Redesigning an antibody against a DUF357 protein

The target is a DUF357 domain-containing protein from Candidatus Bathyarchaeota archaeon.

Target sequence: MKKCKDKAEAYIKKIESVFIKVKFKDSRKEVNEIFDYAKRYWLDAKYFFNEKDFASALACISYAEGILDALRLLNLIEFNWE

Starting antibody Fv, numbered sequentially along each chain: VH: QVQLLESGAELARPGASVKLSCKASGYFLFLGRMQWVRQRPGQGLEWIGAIRLANGRTRYSQKFKGKATLTADTSSSTASMQLSSLASEDSAVYYCARSPGMMDYWGQGTSVTVSS VL: DIQMTQSPSSLSASLGGKVTITCKANQDIPGFLAWYQHKPGKGPRLLIYYADYRQSGISSRFSGSGSGRDYSFSISNLEPEDAATYYCLQDKNQPETFGGGTKLEIK

Predicted complex (target, then binder):
Amino acid sequence: MKKCKDKAEAYIKKIESVFIKVKFKDSRKEVNEIFDYAKRYWLDAKYFFNEKDFASALACISYAEGILDALRLLNLIEFNWE
Amino acid sequence: QVQLLESGAELARPGASVKLSCKASGYFLFLGRMQWVRQRPGQGLEWIGAIRLANGRTRYSQKFKGKATLTADTSSSTASMQLSSLASEDSAVYYCARSPGMMDYWGQGTSVTVSS
Amino acid sequence: DIQMTQSPSSLSASLGGKVTITCKANQDIPGFLAWYQHKPGKGPRLLIYYADYRQSGISSRFSGSGSGRDYSFSISNLEPEDAATYYCLQDKNQPETFGGGTKLEIK
Repeated sequence: MKKCKDKAEAYIKKIESVFIKVKFKDSRKEVNEIFDYAKRYWLDAKYFFNEKDFASALACISYAEGILDALRLLNLIEFNWE
Repeated sequence: QVQLLESGAELARPGASVKLSCKASGYFLFLGRMQWVRQRPGQGLEWIGAIRLANGRTRYSQKFKGKATLTADTSSSTASMQLSSLASEDSAVYYCARSPGMMDYWGQGTSVTVSS
Repeated sequence: DIQMTQSPSSLSASLGGKVTITCKANQDIPGFLAWYQHKPGKGPRLLIYYADYRQSGISSRFSGSGSGRDYSFSISNLEPEDAATYYCLQDKNQPETFGGGTKLEIK
């Protein structure tokens, strides 16, 4: 429980910084829609965190991270992990 | 494209129960939620509750505890709401809506009319 | 429960004009606020989420702002199809709660 809370909190902050720094390398509608899914799961992570459902929060933020990293590895968006 | 198909209009007598369904077409989101909202005639929107599709956990507003029961069948991508002990104040349009994040896609609504 | 006070309850405005609607929460909801448009016979439509993020496909004429307890929503360059009822929604905590709504009429 405490490990899930601490990790969820840290990852939520990490992903928030990506939304500020990201640069789009591809302007296709589909890339923007997939990126928006990461934002929506980041919001759900915060929602579950506020409800003290830290396992669900961690699952949602990990999914958001996976989406963003896949887009980054495909060079569809650009950012640096901090 | 995501679409939510709600079940058809219901006419019921006081004291009866009805079950409304909401089927998602397209991709099923394991980490998603299906949420339910109603609007009584001349009134604003009221949040009823939500069910997490991955594990069936539910939350209800206090007003609807004992009135509404939410279920989901992941194999058919269908969420359901049973309304019990119907009374005239339960006459409303009932919406399903999906998450993650905010409720971004909504059904067209199911009308429930409770009359003697 | 978090209560949302939405103002005004109704509003009349001219084509091409601008309107602003406000919602105030009775406790801090840091950014956990969305704005919906609702027309008779249709499901509500998400316009703005997380206070100021515009939903994909929504015109830049719609905007949101605010923080803490105080949030605003604006529509610029009003068009006839903007006639609708608008609602804010908080989802910081369950139960999620809507504001009372604002009925917008276009003259």

All structures here are computed, and every effect on binding is judged from a modelled interface rather than measured.

1. Problem: What happens with glutamine in place of heavy-chain Asp104, leucine in place of light-chain Phe32 and Tyr49, and isoleucine in place of light-chain Tyr53? On the target, Asp104 forms a salt bridge with Arg40, Phe32 touches Lys46, Tyr49 meets Leu43 and hydrogen-bonds to Asp36, and Tyr53 touches Lys39. Solution: Predicted binding is sharply reduced, so the starting design remains the reference. The variant cannot be placed reliably. Losing a charge pair and several aromatic rings together may be too much.

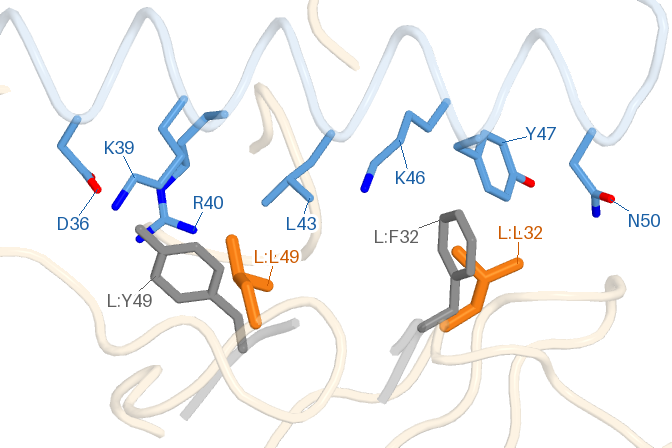
Leucines in place of light-chain Tyr49 and Phe32 near target Asp36, Leu43 and Lys46, with old side chains gray, new ones orange and target residues blue. In every panel, a dashed line is a polar contact in that particular model; only those that persist from model to model count as bonds in the text.

2. Problem: How does CDR-H1 respond to tyrosine in place of heavy-chain Leu29 and threonine in place of heavy-chain Leu31? Leu29 grazes target Tyr37 and Tyr41, while Leu31 rests against target Tyr41, Ala59, Cys60 and Tyr63. Solution: Predicted binding is essentially unchanged, and the reference stays. Tyr29 reaches target Tyr63 and Thr31 hydrogen-bonds to target Tyr41, perhaps offsetting the lost leucine packing.

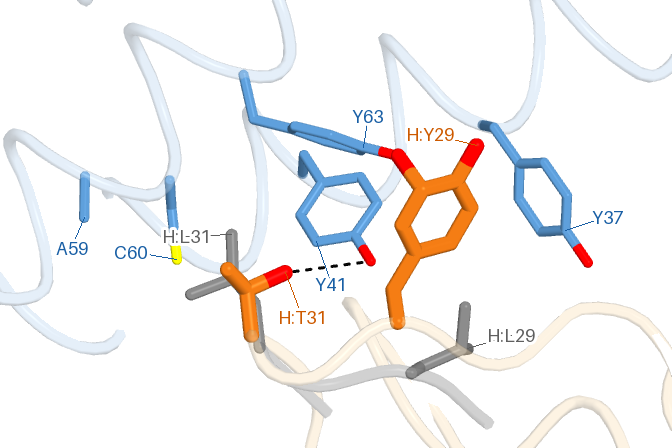
Threonine and tyrosine in place of heavy-chain Leu31 and Leu29, beside target Tyr41 and Tyr63.

3. Problem: What does tyrosine in place of light-chain Glu96 do? This CDR-L3 glutamate hydrogen-bonds to target Tyr47. Solution: Binding is expected to stay about level, so the substitution is dropped. Tyr96 only brushes target Tyr47 and Glu51, and heavy-chain Arg57 loses its salt bridge to target Asp53. Neither lost bond seems essential.

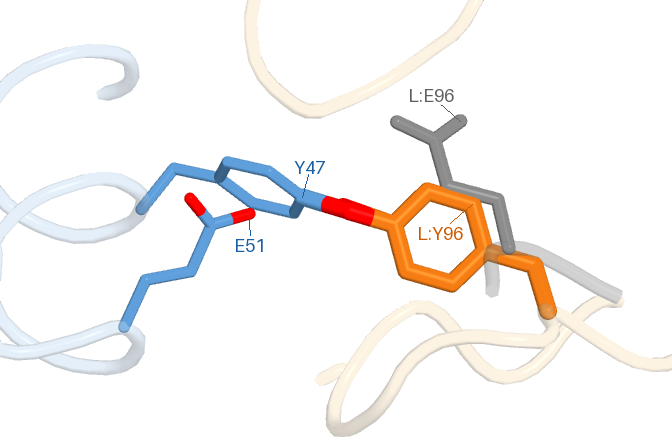
Tyrosine in place of light-chain Glu96, near target Tyr47 and Glu51.

4. Problem: How does the light chain fare with arginine in place of Tyr49 and Tyr50, glutamate in place of Asp91 and tryptophan in place of Glu96? Both tyrosines touch target Leu43. Tyr49 also hydrogen-bonds to target Asp36, while Tyr50 meets target Trp42 and hydrogen-bonds to Lys46. Asp91 skims target Tyr47, and Glu96 hydrogen-bonds to it. Solution: The set is predicted to weaken binding severely and is discarded. No dependable pose emerges. Possibly the arginines are repelled by target Lys39, Arg40 and Lys46, though no substitution is isolated.

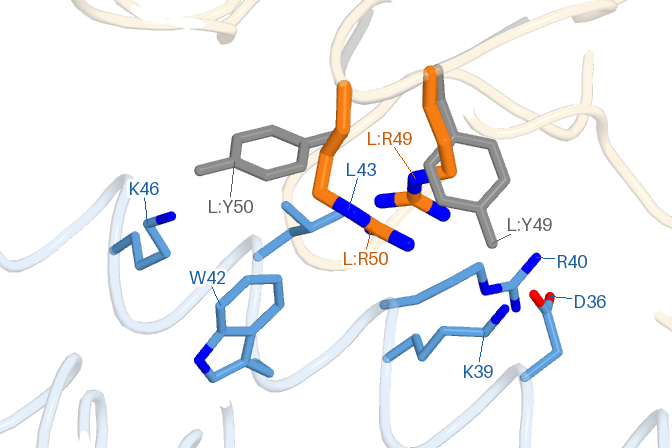
Arginines in place of light-chain Tyr49 and Tyr50, laid onto the earlier pose near target Arg40, Leu43 and Lys46.

5. Problem: What comes of phenylalanine in place of heavy-chain Pro100 and valine in place of heavy-chain Met102, both in CDR-H3? Pro100 lies against target Arg40 and Tyr41, and Met102 makes no lasting contact. Solution: Predicted binding is greatly improved, and this design becomes the reference. Phe100 covers target Tyr37, Arg40 and Tyr41 and adds a backbone hydrogen bond to Arg40, which Val102 also touches. The pair's fuller packing probably outweighs heavy-chain Leu31 leaving target Tyr41 and Ala59, and heavy-chain Arg57 releasing target Asp53.

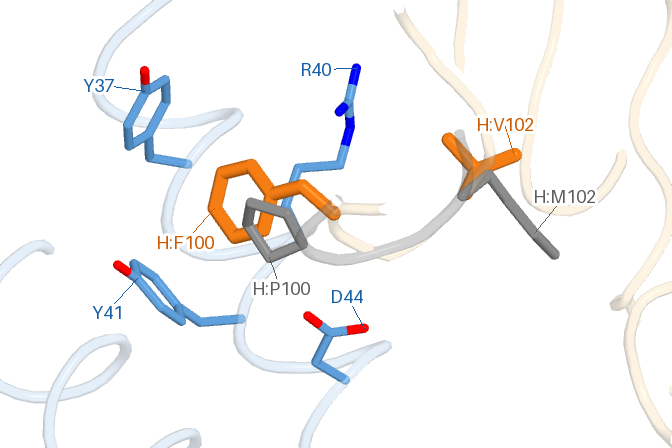
Phenylalanine and valine in place of heavy-chain Pro100 and Met102, with target Tyr37, Arg40 and Tyr41.

6. Problem: What is the effect of tryptophan in place of light-chain Tyr53? This CDR-L2 tyrosine leans on target Lys39. Solution: The substitution is predicted to boost binding and joins the reference. Trp53 keeps Lys39 and extends to target Phe19, Trp42 and Leu43. Its larger ring likely buries more of this hydrophobic patch, even as light-chain Tyr50 loses its hydrogen bond to target Lys46.

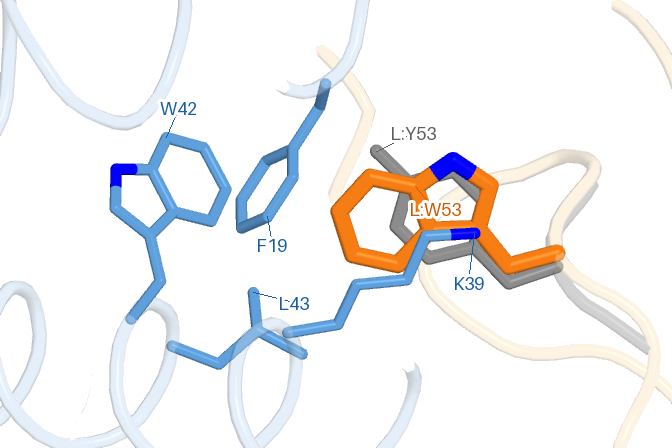
Tryptophan in place of light-chain Tyr53, among target Phe19, Lys39, Trp42 and Leu43.

7. Problem: What about leucine in place of light-chain Phe32 on its own? The CDR-L1 ring sits against target Lys46. Solution: Predicted binding hardly moves, and Phe32 stays. Leu32 has only glancing contact with target Leu43 and Lys46. The ring appears dispensable here, which suggests the other substitutions caused the loss in step 1.

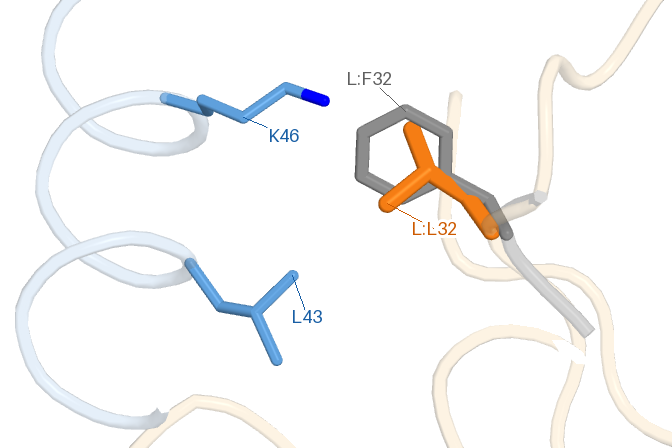
Leucine in place of light-chain Phe32, near target Leu43 and Lys46.

8. Problem: What follows from proline in place of heavy-chain Leu29, phenylalanine in place of heavy-chain Leu31, arginine in place of light-chain Pro30 and serine in place of light-chain Phe32? Leu29 grazes target Tyr41, Leu31 now touches target Phe48 and Cys60, Pro30 has no stable contact, and Phe32 meets target Lys46. Solution: The combination is expected to help and becomes the reference. Phe31 spans target Phe48, Ser56, Ala59 and Cys60, Pro29 still grazes Tyr41, and Arg30 and Ser32 stay clear. Heavy-chain Tyr27 gains packing with target Tyr37 and a hydrogen bond to Tyr41. Light-chain Tyr50 regains its bond to target Lys46, while heavy-chain Arg52 loses its bonds to target Asp53 and Ser56. Broader CDR-H1 packing is a plausible cause, but the credit is shared.

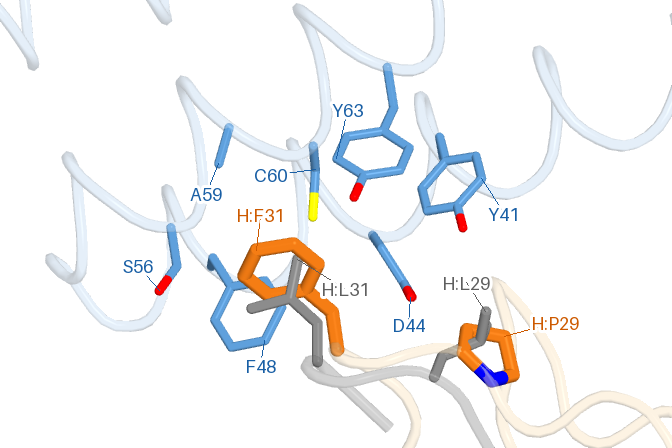
Phenylalanine and proline in place of heavy-chain Leu31 and Leu29, with target Tyr41, Phe48, Ala59 and Cys60.

9. Problem: How does phenylalanine in place of light-chain Tyr50 compare? The tyrosine contacts target Trp42 and Leu43 and hydrogen-bonds to Lys46. Solution: Predicted binding is about the same, so Tyr50 remains. Phe50 preserves the packing without the hydrogen bond, suggesting that the hydroxyl adds little.

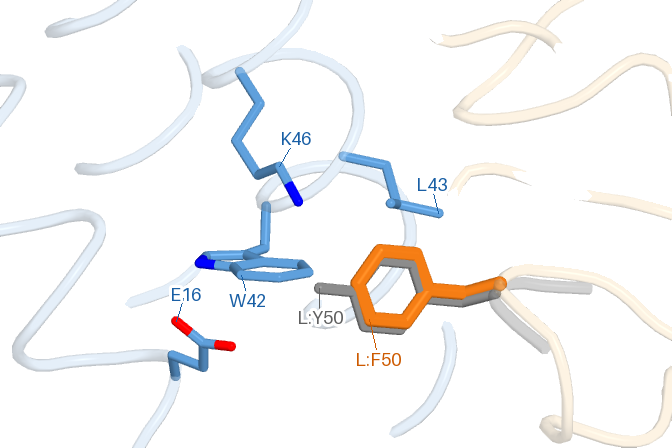
Phenylalanine in place of light-chain Tyr50, beside target Trp42, Leu43 and Lys46.

10. Problem: What happens with alanine in place of heavy-chain Ser99 and valine in place of light-chain Leu33? Neither original residue touches the target consistently. Solution: No real change in binding is predicted, and neither is kept. The new side chains also stay off the target, which likely explains the indifference.

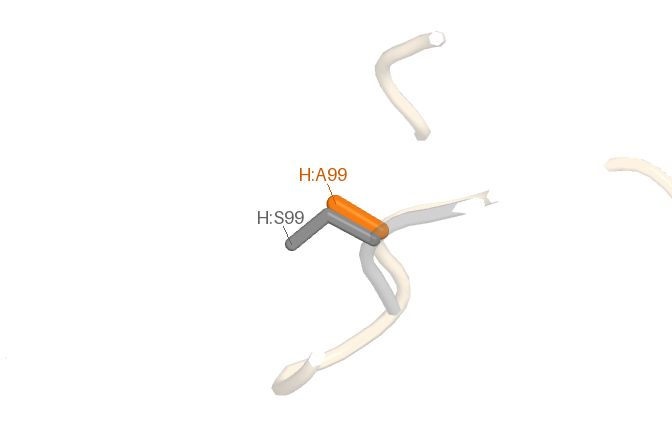
Alanine in place of heavy-chain Ser99, with no target residue close enough to draw.

11. Problem: What results from tryptophan in place of heavy-chain Phe31, serine in place of heavy-chain Arg57, glutamine in place of light-chain Tyr50 and glutamate in place of light-chain Trp53? Phe31 occupies the target patch around Phe48, Arg57 pairs with target Glu51 and Asp53, and both light-chain rings cover target Trp42 and Leu43. Solution: These substitutions are predicted to diminish binding, so the reference stands. Trp31 adds target Tyr41 and Tyr63, but Ser57 loses contact, Gln50 retains only target Leu43, and Glu53 trades its packing for a salt bridge to target Lys39. Heavy-chain Val102 and light-chain Tyr49 also lose contacts with target Arg40. The lost aromatic cover and arginine salt bridges probably outweigh the gains.

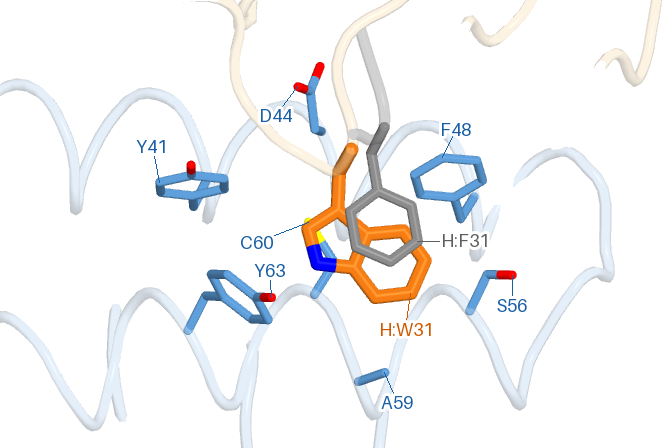
Tryptophan in place of heavy-chain Phe31, with target Tyr41, Phe48, Cys60 and Tyr63.

12. Problem: How does the design respond to glycine in place of heavy-chain Phe31 and light-chain Tyr50, leucine in place of heavy-chain Arg59 and serine in place of heavy-chain Phe100? The rings sit against target Phe48, Trp42 and Tyr37 respectively, among others, and Arg59 pairs with target Glu51. Solution: The set is expected to hurt and is not adopted. Gly31 and Leu59 scarcely reach the target, Gly50 loses contact, and Ser100 keeps only the backbone bond to target Arg40. Heavy-chain Phe30 moves onto target Ser56, Ala59 and Cys60, apparently without making up for the missing rings.

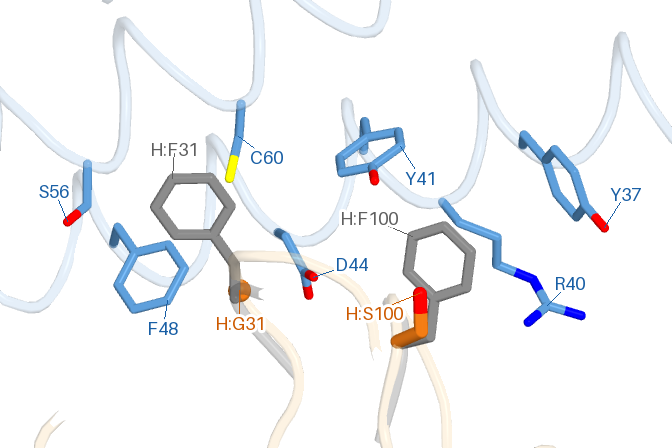
Glycine and serine in place of heavy-chain Phe31 and Phe100, near target Tyr37, Arg40 and Phe48.

13. Problem: What do histidine in place of heavy-chain Tyr27 and glutamate in place of heavy-chain Arg33 do in CDR-H1? Tyr27 touches target Tyr37 and hydrogen-bonds to Tyr41. Arg33 forms a salt bridge with target Asp44 and rests on Tyr47. Solution: Predicted binding is reduced, and both are dropped. His27 just brushes target Tyr37, and Glu33 just brushes Tyr47. Heavy-chain Arg59 shifts from target Glu51 to Tyr47. Repulsion between Glu33 and target Asp44 may be responsible, although the pair is tested together.

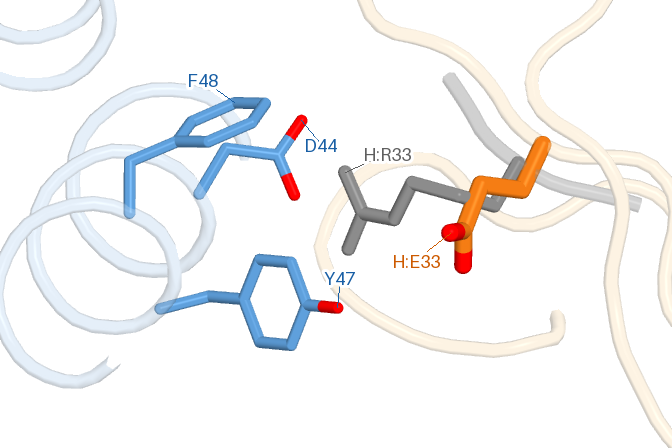
Glutamate in place of heavy-chain Arg33, near target Asp44 and Tyr47.

14. Problem: How does arginine in place of heavy-chain Tyr27 fare, given the tyrosine's contacts with target Tyr37 and Tyr41? Solution: Binding is predicted to hold roughly steady, and Tyr27 stays. Arg27 makes no persistent contact, so the tyrosine's interactions seem to contribute little.

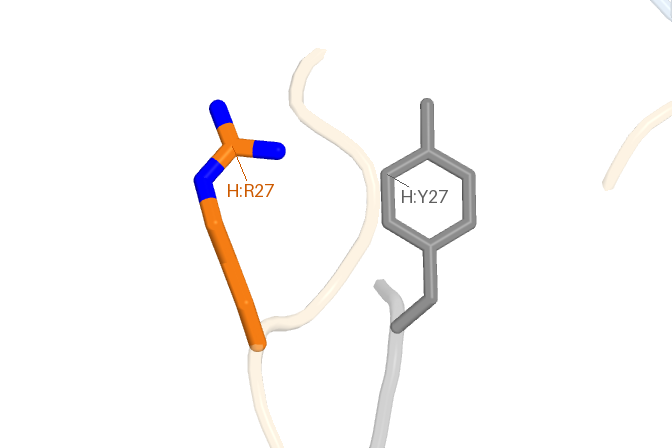
Arginine in place of heavy-chain Tyr27, with the old binder laid onto the new pose and no target residue close enough to draw.

15. Problem: What about lysine in place of both heavy-chain Tyr27 and Arg59? Tyr27 meets target Tyr37 and Tyr41, and Arg59, in CDR-H2, pairs with target Glu51. Solution: Predicted binding is again about unchanged, leaving the reference intact. Lys27 stays off the target, while Lys59 keeps the salt bridge. Either positive side chain appears to serve at position 59.

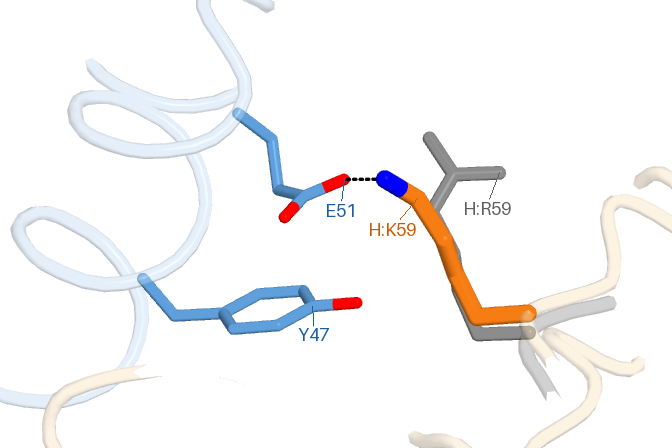
Lysine in place of heavy-chain Arg59, near target Tyr47 and Glu51.

16. Problem: What does leucine in place of heavy-chain Arg33 do? The arginine pairs with target Asp44 and lies against Tyr47. Solution: The substitution is expected neither to help nor to hurt appreciably, and is not kept. Leu33 retains the Tyr47 packing, and heavy-chain Arg52 gains a hydrogen bond to target Ser56. The salt bridge seems optional, so step 13 may reflect the added negative charge or lost packing.

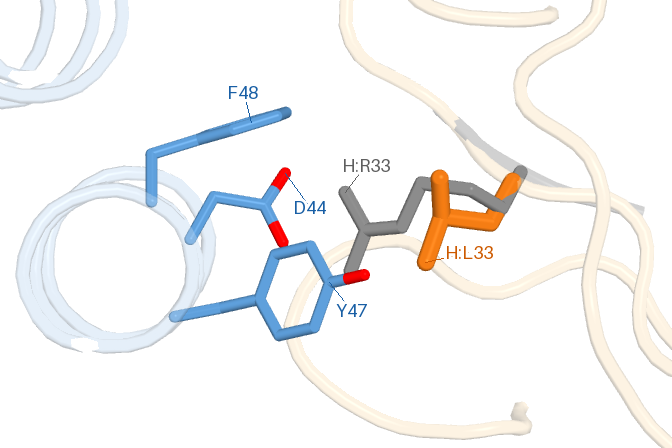
Leucine in place of heavy-chain Arg33, beside target Asp44 and Tyr47.

The best design is the reference from step 8, which also carries the substitutions from steps 5 and 6. Its interface is modelled with confidence, and its predicted binding is far better than at the start.

Final design: VH: QVQLLESGAELARPGASVKLSCKASGYFPFFGRMQWVRQRPGQGLEWIGAIRLANGRTRYSQKFKGKATLTADTSSSTASMQLSSLASEDSAVYYCARSFGVMDYWGQGTSVTVSS VL: DIQMTQSPSSLSASLGGKVTITCKANQDIRGSLAWYQHKPGKGPRLLIYYADWRQSGISSRFSGSGSGRDYSFSISNLEPEDAATYYCLQDKNQPETFGGGTKLEIK

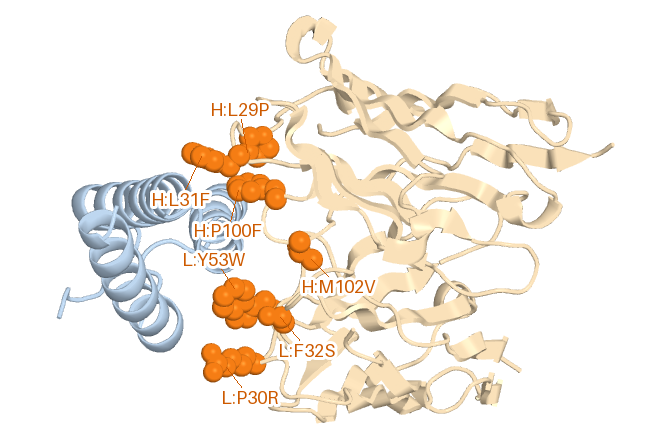
The final complex, with the target pale blue, the binder pale orange and side chains that differ from the start as orange spheres.

The predictions favor aromatic side chains on the target's helical surface. Heavy-chain Phe100, together with Val102, covers the region around target Tyr37, Arg40 and Tyr41. Heavy-chain Phe31 lies over target Phe48, Ala59 and Cys60. Light-chain Trp53, the only gain traced to a single substitution, suits target Phe19, Lys39, Trp42 and Leu43, with tyrosine or phenylalanine beside it at light-chain position 50.

Around these patches, the favored design keeps heavy-chain Asp104 and light-chain Tyr49 against target Arg40, and positive heavy-chain residues 57 and 59 facing target Glu51 and Asp53. Heavy-chain position 33 accepts arginine or leucine against target Tyr47, while heavy-chain position 27 and light-chain position 32 look tolerant. Judging from combined substitutions, the predictions argue against swapping the central rings for small or polar residues, placing glutamate near target Asp44, or bringing arginines up to target Arg40 and Lys46 from light-chain positions 49 and 50.